Mutations in a minibinder designed against NusG

The target is the transcription termination/antitermination protein NusG from unclassified Candidatus Arthromitus.

Target sequence: MGDMSYNWYVLHTYSGYENKVKNSLEKLIESNSLHEYILEIVVPIHETIENNSGKIKKISKKVYPGYVFVKMTMSDEMWYRVRNIRGVTGFVGPTGKEAVPLDQEEVRFIESYTDGNRYSLYKVGNSVKIKSGILKGQSVIIREVNYNEKKIKASIDVIGSNIIEIDFCKLDKS

Starting binder sequence: GRLARKRRKPYSLPELIVRDYLRRAPKGMSPRDLLRYLERQDPDAAEGFVRELRRYGLSEEEILEEIAEMAREVQ

A model of the two together, with the target as the first chain:
């Protein structure tokens, strides 16, 4: 049984395959409905501006060529699925076989290259329907998402005056 | 190694990436040749790692020895 929380992991790829691997991960999420397991995928780039003989030119350079960063829940099944993507040589870890999650400092660095949990089912501002309990059938507007606790804070009205906390498992998936 | 004494966590991200490359490096390379190998494989990762070690206060000779020790650990 793997770690049930979300952590950032590092994938090693063949040189030049970083974006192909990202695209393949996106297709894997869609075709196998893995939105609950993979929240974000980053290939960090650094953009600079050069003055080339009087012409302004935007240059993009990968910060970590050959590496793709993935925010995901780890399990044996998820390890196997991701490891088998064409272009992935493995997860990065001290022994070369085990995946090691990034620590908080490293997470802050990688998250500066992304605007959030792009592939998540639950996003602030979206409407979702409650599928169980007293409020079954009620649509609510997501105001906050806590991915590690697997809960949202939501309201019935657009203004957000009555905030309730709801577990992911009580929400209708779309 | 000397780097392990200056930090509280097992590995930083630059170190993990360099270890990944060193695991695949030919055996028996000198410390200088290992650094050249890293620079050929991934110049930005090599530069970032060396810069991190300099921020910890390591000399060039100490950096080369750290790379060699890491290679021995992963090979």
């Amino acid at each position: 049984m793997g770690d049930m929380s979300y952590n950032w992991y590092v994938l090693h790829t063949y040189s030049g395959y970083e974006n192909k691997v990202k695209n393949s991960l996106e297709k894997l999420i869609e075709s196998n409905s893995l939105h609950e397991y993979i929240l974000e995928i980053v290939v960090p780039i650094h953009e600079t501006i050069e003055n080339n003989s009087g012409k302004i030119k935007k240059i993009s350079k990968k910060v970590y060529p050959g590496y793709v960063f993935v925010k995901m829940t780890m399990s044996d099944e998820m390890w196997y699925r991701v490891r088998n993507i064409r272009g992935v040589t493995g997860f990065v870890g001290p022994t070369g076989k085990e995946a090691v999650p990034l620590d908080q400092e490293e997470v802050r660095f990688i998250e500066s290259y992304t605007d959030g949990n792009r592939y998540s089912l639950y996003k602030v501002g979206n409407s979702v329907k409650i599928k169980s309990g007293i409020l079954k059938g009620q649509s609510v507007i997501i105001r906050e998402v806590n991915y590690n606790e697997k809960k949202i804070k939501a309201s019935i009205d657009v203004i957000g005056s009555n905030i309730i906390e709801i577990d992911f498992c009580k929400l209708d998936k779309s | 190694g000397r780097l392990a004494r200056k930090r509280r966590k097992p590995y930083s991200l630059p170190e993990l990436i360099v270890r990944d490359y060193l695991r695949r490096a030919p055996k028996g390379m000198s410390p200088r040749d290992l650094l050249r190998y890293l620079e050929r494989q991934d110049p930005d990762a090599a530069e970032g790692f060396v810069r991190e070690l300099r921020r910890y206060g390591l000399s060039e000779e100490e950096i080369l020895e750290e790379i060699a020790e890491m290679a021995r650990e992963v090979q």

Nothing here was measured: all structures and effects on binding are model predictions.

The first step mutates the binder with L13I, and predicted affinity rises. The starting design has no reliable placement on the target, whereas Ile13, in the binder's second helix, settles against target Tyr64, Phe69, Leu102, Glu106 and Ile110. Isoleucine branches closer to the backbone than leucine, a shape that may suit this largely hydrophobic patch. This design becomes the incumbent, the best so far and the basis for further mutation.

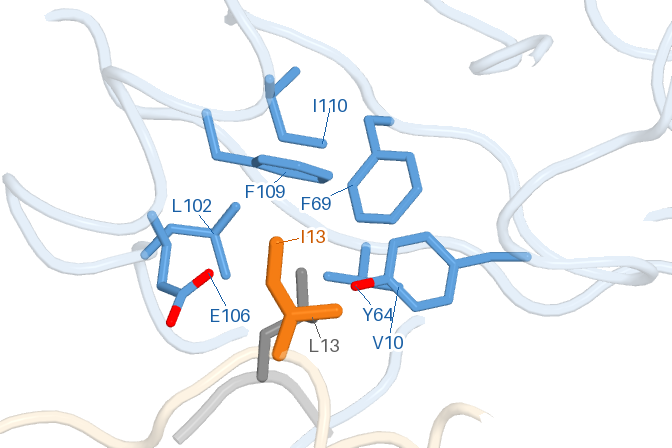
L13I beside target Tyr64, Phe69, Leu102 and Ile110, with the old side chain gray, the new one orange and target residues blue. Only one of the repeated predictions is pictured each time, with dashes for its possible hydrogen bonds; some don't hold up in repeat predictions, and the text doesn't count them.

With I13A and L16F together, predicted binding is sharply reduced. The model can no longer place the binder with confidence. Alanine removes most of the side chain that occupies the hydrophobic patch, while phenylalanine adds bulk where binder Leu16 meets target Gly93 and Pro94. Either could be responsible, and neither is kept.

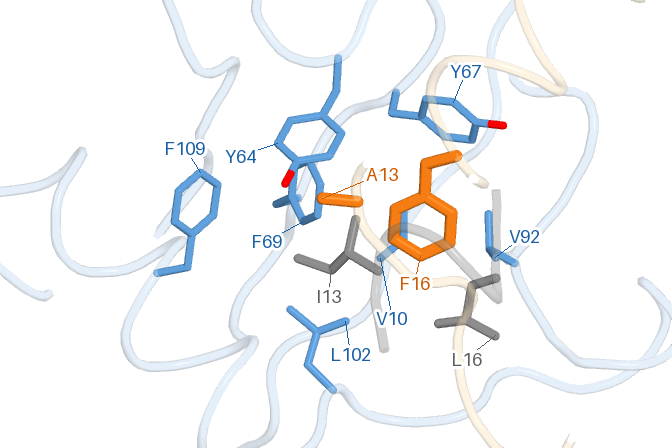
I13A and L16F with target Tyr64, Phe69, Val92 and Leu102.

I17T scores far below the incumbent. Ile17, one helical turn from Ile13 in the binder, lies against target Tyr64 and Tyr67, and the variant has no dependable pose. Threonine is also branched but is smaller and polar, so it probably covers these aromatic rings poorly.

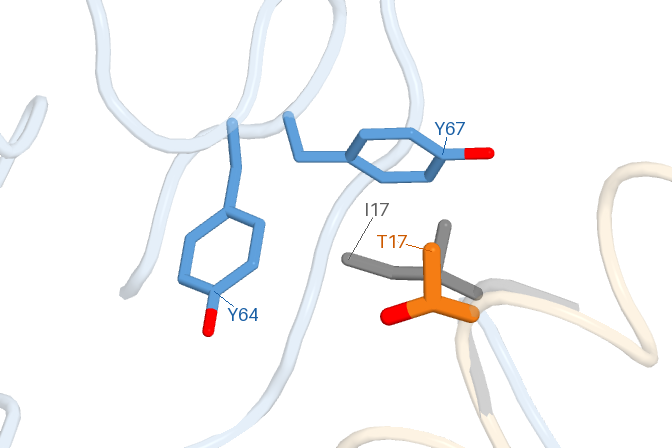
I17T laid onto the earlier design's pose, near target Tyr64 and Tyr67.

Predicted affinity also falls steeply with V74H. Val74, in the binder's fifth helix, only grazes target Pro94 and Thr95, yet histidine here leaves the binding arrangement uncertain. Such marginal contacts do not explain the size of the loss.

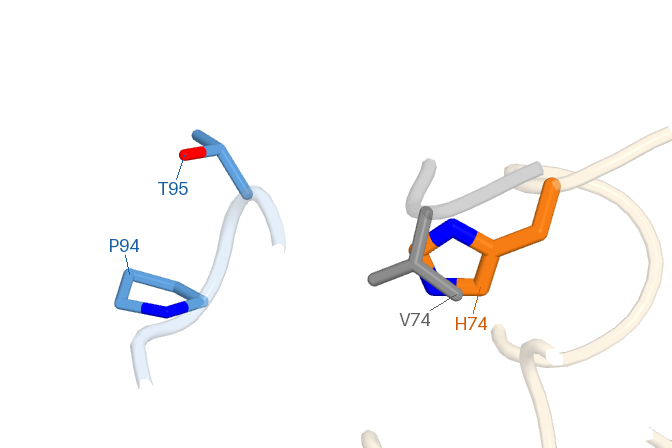
V74H near target Pro94 and Thr95.

The next step pairs L3F with D44N, and predicted binding is greatly improved. Position 3, in the binder's first helix, has no persistent target contact with either side chain. In its fourth helix, Asp44 merely brushes target Lys61, whereas Asn44 hydrogen bonds to the backbone of target Val63 and rests against Val63 and Tyr64. Binder Leu16 also gains contact with target Val100, and binder Ala45 with target Tyr64. An amide can donate a hydrogen bond where a carboxylate cannot, making Asn44 a plausible contributor, but neither mutation is tested alone. Both enter the incumbent.

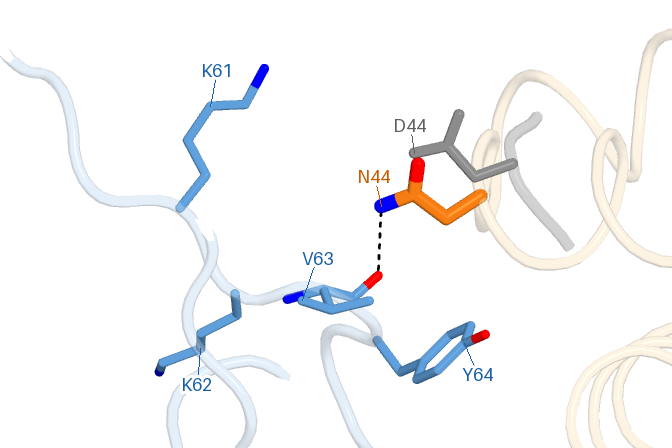
D44N with target Lys61, Lys62, Val63 and Tyr64.

The combination of Y11F and P14M scores far below this new incumbent. No trustworthy pose remains. Binder Tyr11, which lies on target Pro94, loses its hydroxyl, and binder Pro14, in faint contact with target Tyr64 and Glu106, gives way to a flexible side chain. Proline may help organize the start of the second helix, but the two effects cannot be separated.

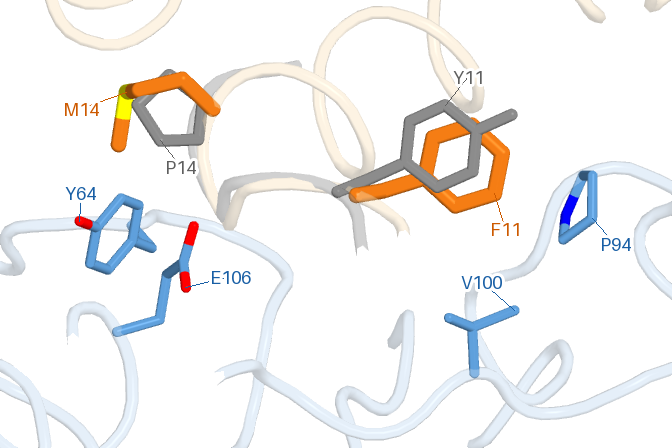
Y11F and P14M near target Tyr64, Pro94, Val100 and Glu106.

Reversing the first mutation with I13L makes predicted affinity fall sharply. Binder Leu13 retains contact with target Tyr64, Phe69 and Glu106, including a backbone hydrogen bond to Glu106, but misses Leu102 and Ile110. Binder Leu16 and Asn44 also lose some packing, although binder Arg23 gains a hydrogen bond to the target's Pro94 backbone. Since the isomers are equal in size, shape appears to decide the fit.

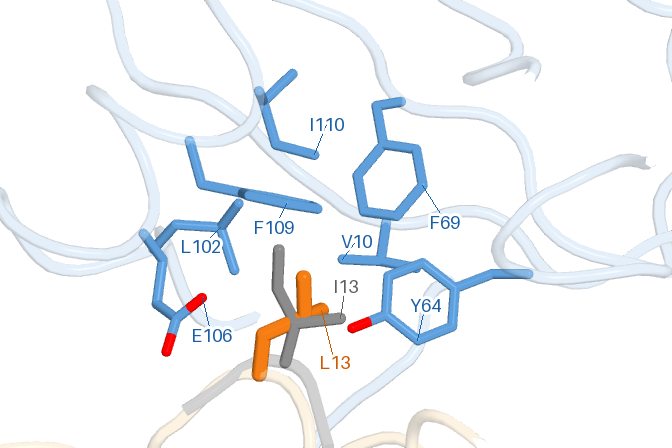
I13L with target Tyr64, Phe69, Leu102, Glu106 and Ile110.

For L16V, predicted binding is much reduced. Binder Leu16 touches target Gly93, Pro94 and Val100, while the shorter valine meets target Val10 and Val92 instead. Binder Arg19 loses its packing on target Pro94, and binder Ile13 its backbone hydrogen bond, despite new contacts from binder Ser12 and Arg23. Leucine's reach may help seat the helix against this target loop.

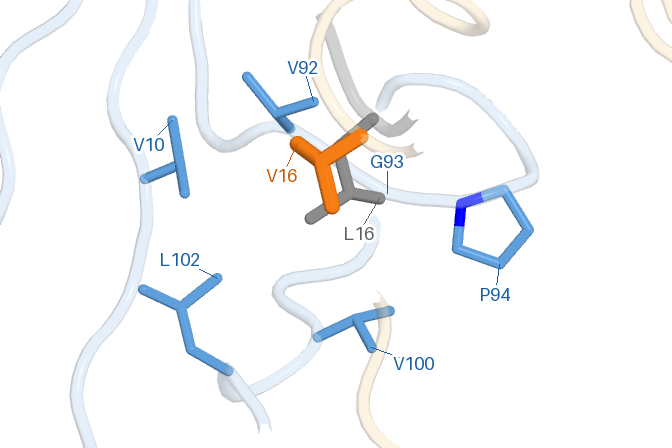
L16V with target Val10, Val92, Gly93, Pro94 and Val100.

S12N and D42M, both in binder loops, together score far below the incumbent. Asn12 touches target Glu106 more fully than serine does, and Met42 extends the aspartate's contact with target Tyr64 to Pro65 and Tyr67. Binder Asn44 loses its packing on Tyr64, but the contacts do not readily account for so large a decline.

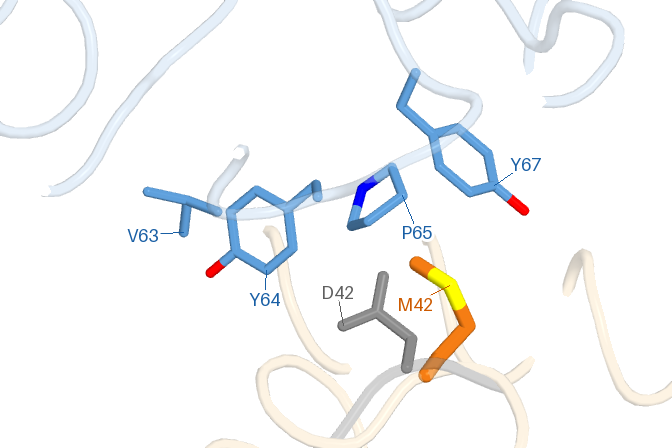
D42M with target Val63, Tyr64, Pro65 and Tyr67.

Predicted affinity falls when S12R is combined with R24S. Binder Arg12 replaces a faint contact with salt bridges to target Asp103 and Glu105 and packing on Glu105 and Glu106. At the other end of the second helix, Ser24 gives up the hydrogen bond and packing that arginine makes with target His12. Exposed salt bridges often contribute little and may not offset that loss, though neither mutation is isolated.

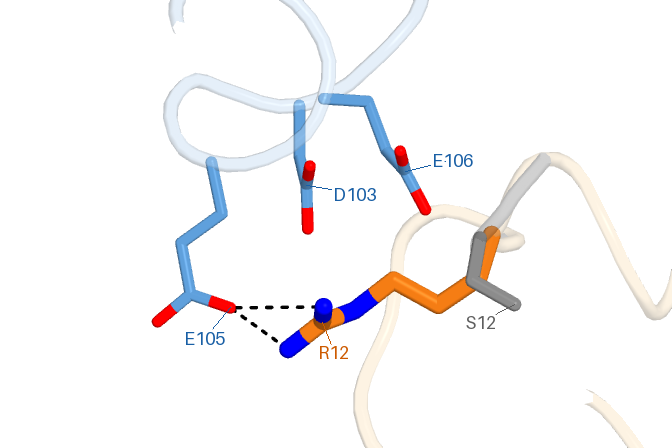
S12R with target Asp103, Glu105 and Glu106.

P10V leaves predicted binding essentially unchanged. Valine in this binder loop rests on target Asp103 as proline does, suggesting that either compact side chain serves. Binder Glu52 also comes near the like-charged target Glu106. The incumbent keeps Pro10.

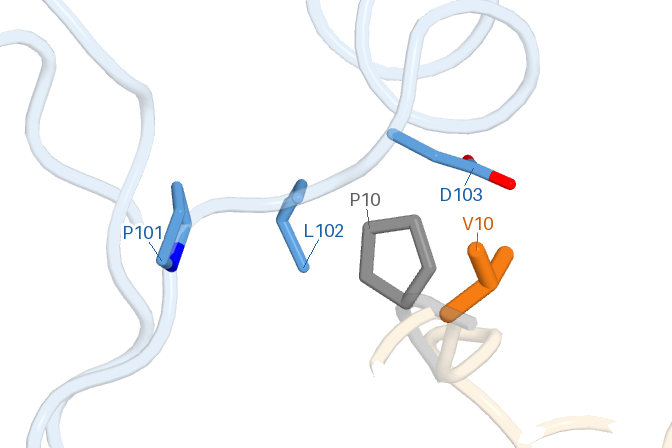
P10V with target Pro101, Leu102 and Asp103.

A step combining Y11G and R19N brings a large fall in predicted affinity. Binder Gly11 cannot replace the tyrosine's contact with target Pro94. Binder Arg19 both packs against Pro94 and hydrogen bonds to its backbone, whereas Asn19 only skims Gly93 and Pro94. Binder Leu16 loses those same target residues, and binder Pro10 loses target Asp103. Together the shorter residues appear to loosen the hold on this loop.

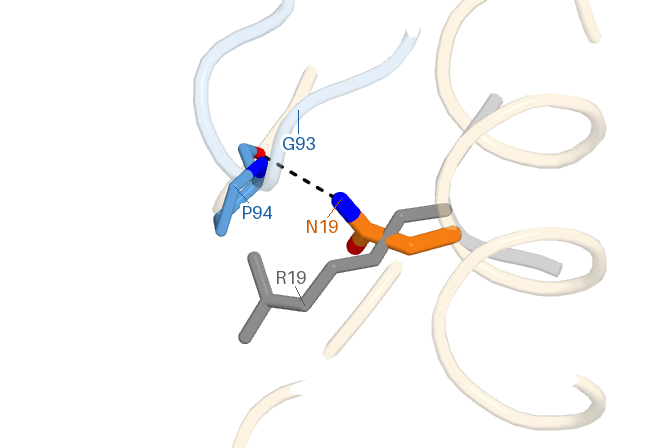
R19N near target Gly93 and Pro94.

R19F alone scores below the incumbent. The ring still lies against target Pro94 but cannot donate the hydrogen bond. Binder Leu16 loses Pro94 and binder Ile13 its backbone hydrogen bond, while binder Tyr11 and Ser12 gain packing. Nonpolar contact alone seems insufficient at position 19.

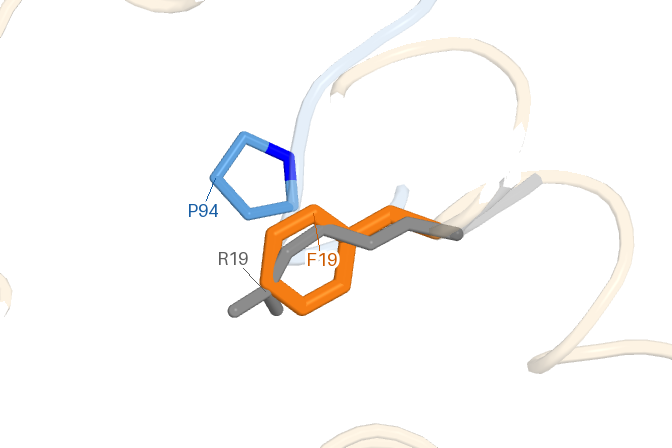
R19F beside target Pro94.

With Y21Q, predicted affinity rises. Tyr21, in the binder's second helix, packs against target Tyr67, while Gln21 hydrogen bonds to it, and binder Arg24 gains a hydrogen bond to target Thr89. A flexible amide may suit the tyrosine hydroxyl better than another ring does. The backbone hydrogen bond from binder Ile13 to target Glu106 disappears, so it seems dispensable. Gln21 joins the incumbent.

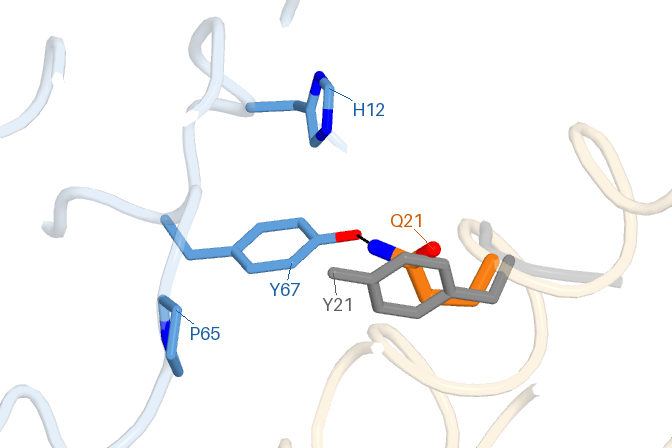
Y21Q with target His12, Pro65 and Tyr67.

Predicted binding is heavily reduced by R19P. The model finds no convincing placement for the binder. Proline cannot make the arginine's hydrogen bond to target Pro94 and probably also distorts the middle of the binder's second helix.

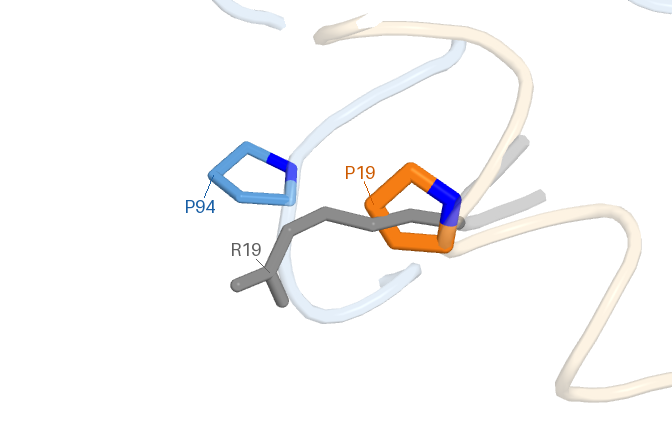
R19P laid onto the earlier design's pose, near target Pro94.

Y11I with D42S scores about level with the incumbent. Binder Ile11 preserves the contact with target Pro94, so an aromatic ring appears unnecessary. Binder Ser42 touches target Tyr64 more lightly than aspartate does, and binder Asn44 loses its packing there, while binder Leu16 gains target Val10 and Val92. The effects may be small or may cancel, and neither mutation is retained.

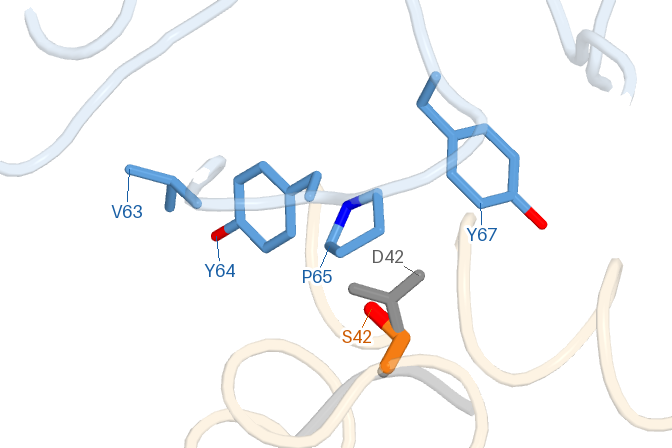
D42S with target Val63, Tyr64, Pro65 and Tyr67.

When R19K accompanies A45M, predicted affinity falls a long way. Binder Lys19 keeps the positive charge and the packing on target Pro94, but not the hydrogen bond. Binder Met45 touches target Tyr64 as alanine does, yet binder Asp42 loses that contact, and binder Gln21 and Asn44 lose their hydrogen bonds to the target. Crowding by methionine is possible, although either mutation could contribute.

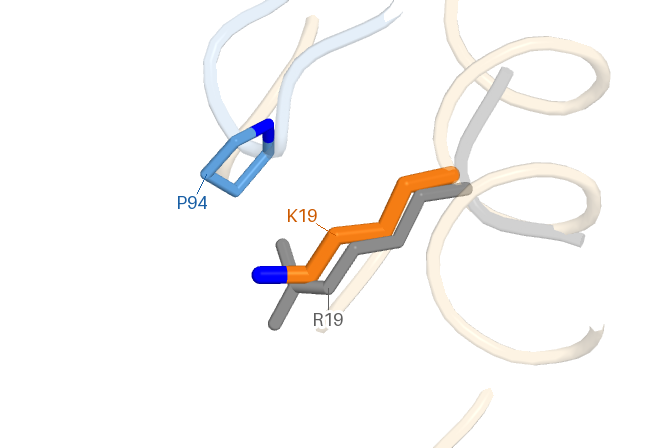
R19K beside target Pro94.

P10G together with I17V scores below the incumbent. Binder Gly10 loses contact with target Asp103, while binder Val17 keeps target Tyr67 but no longer reaches Tyr64, on which binder Asn44 also stops packing. New salt bridges from binder Arg8 to target Asp103 and Glu105 do not make up the difference. As with threonine, a smaller residue at position 17 may cover the tyrosines less well, though glycine's flexibility could also matter.

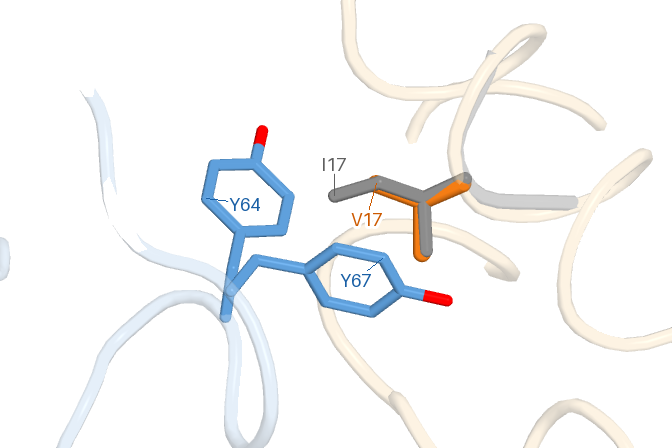
I17V with target Tyr64 and Tyr67.

The best design overall carries L3F, L13I, Y21Q and D44N. Its predicted binding is greatly improved over the start, and its interface is modelled with confidence.

Final binder sequence: GRFARKRRKPYSIPELIVRDQLRRAPKGMSPRDLLRYLERQDPNAAEGFVRELRRYGLSEEEILEEIAEMAREVQ

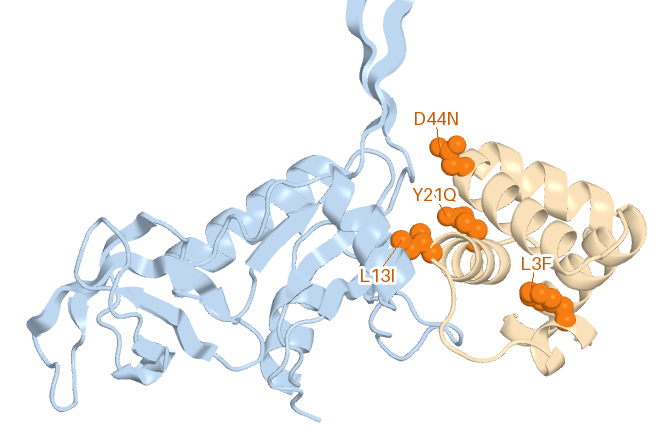
The whole final complex, with the target pale blue, the binder pale orange and side chains that differ from the start as orange spheres.

The predictions favor a binder whose second helix presents a well-fitted hydrophobic face: isoleucine at 13 against target Tyr64, Phe69, Leu102 and Ile110, leucine at 16 against target Gly93 and Pro94, and isoleucine at 17 against target Tyr64 and Tyr67. Around this face they favor hydrogen bonding, with binder Arg19 reaching the target's Pro94 backbone, binder Asp20 and Gln21 meeting target Tyr67, binder Arg24 meeting target His12 and Thr89, and binder Asn44 meeting the target's Val63 backbone. Support for Arg24 and Asn44 comes from paired mutations, and Asp20 is untested. Binder positions 10 and 11 appear to accept some other nonpolar side chains. The predictions argue against smaller or differently branched residues on the hydrophobic face, replacing Arg19, histidine at 74 and, less certainly, glycine at 10 or 11 and methionine at 14, 42 or 45. Added salt bridges at the target's acidic edge do not rescue predicted binding when other contacts are lost.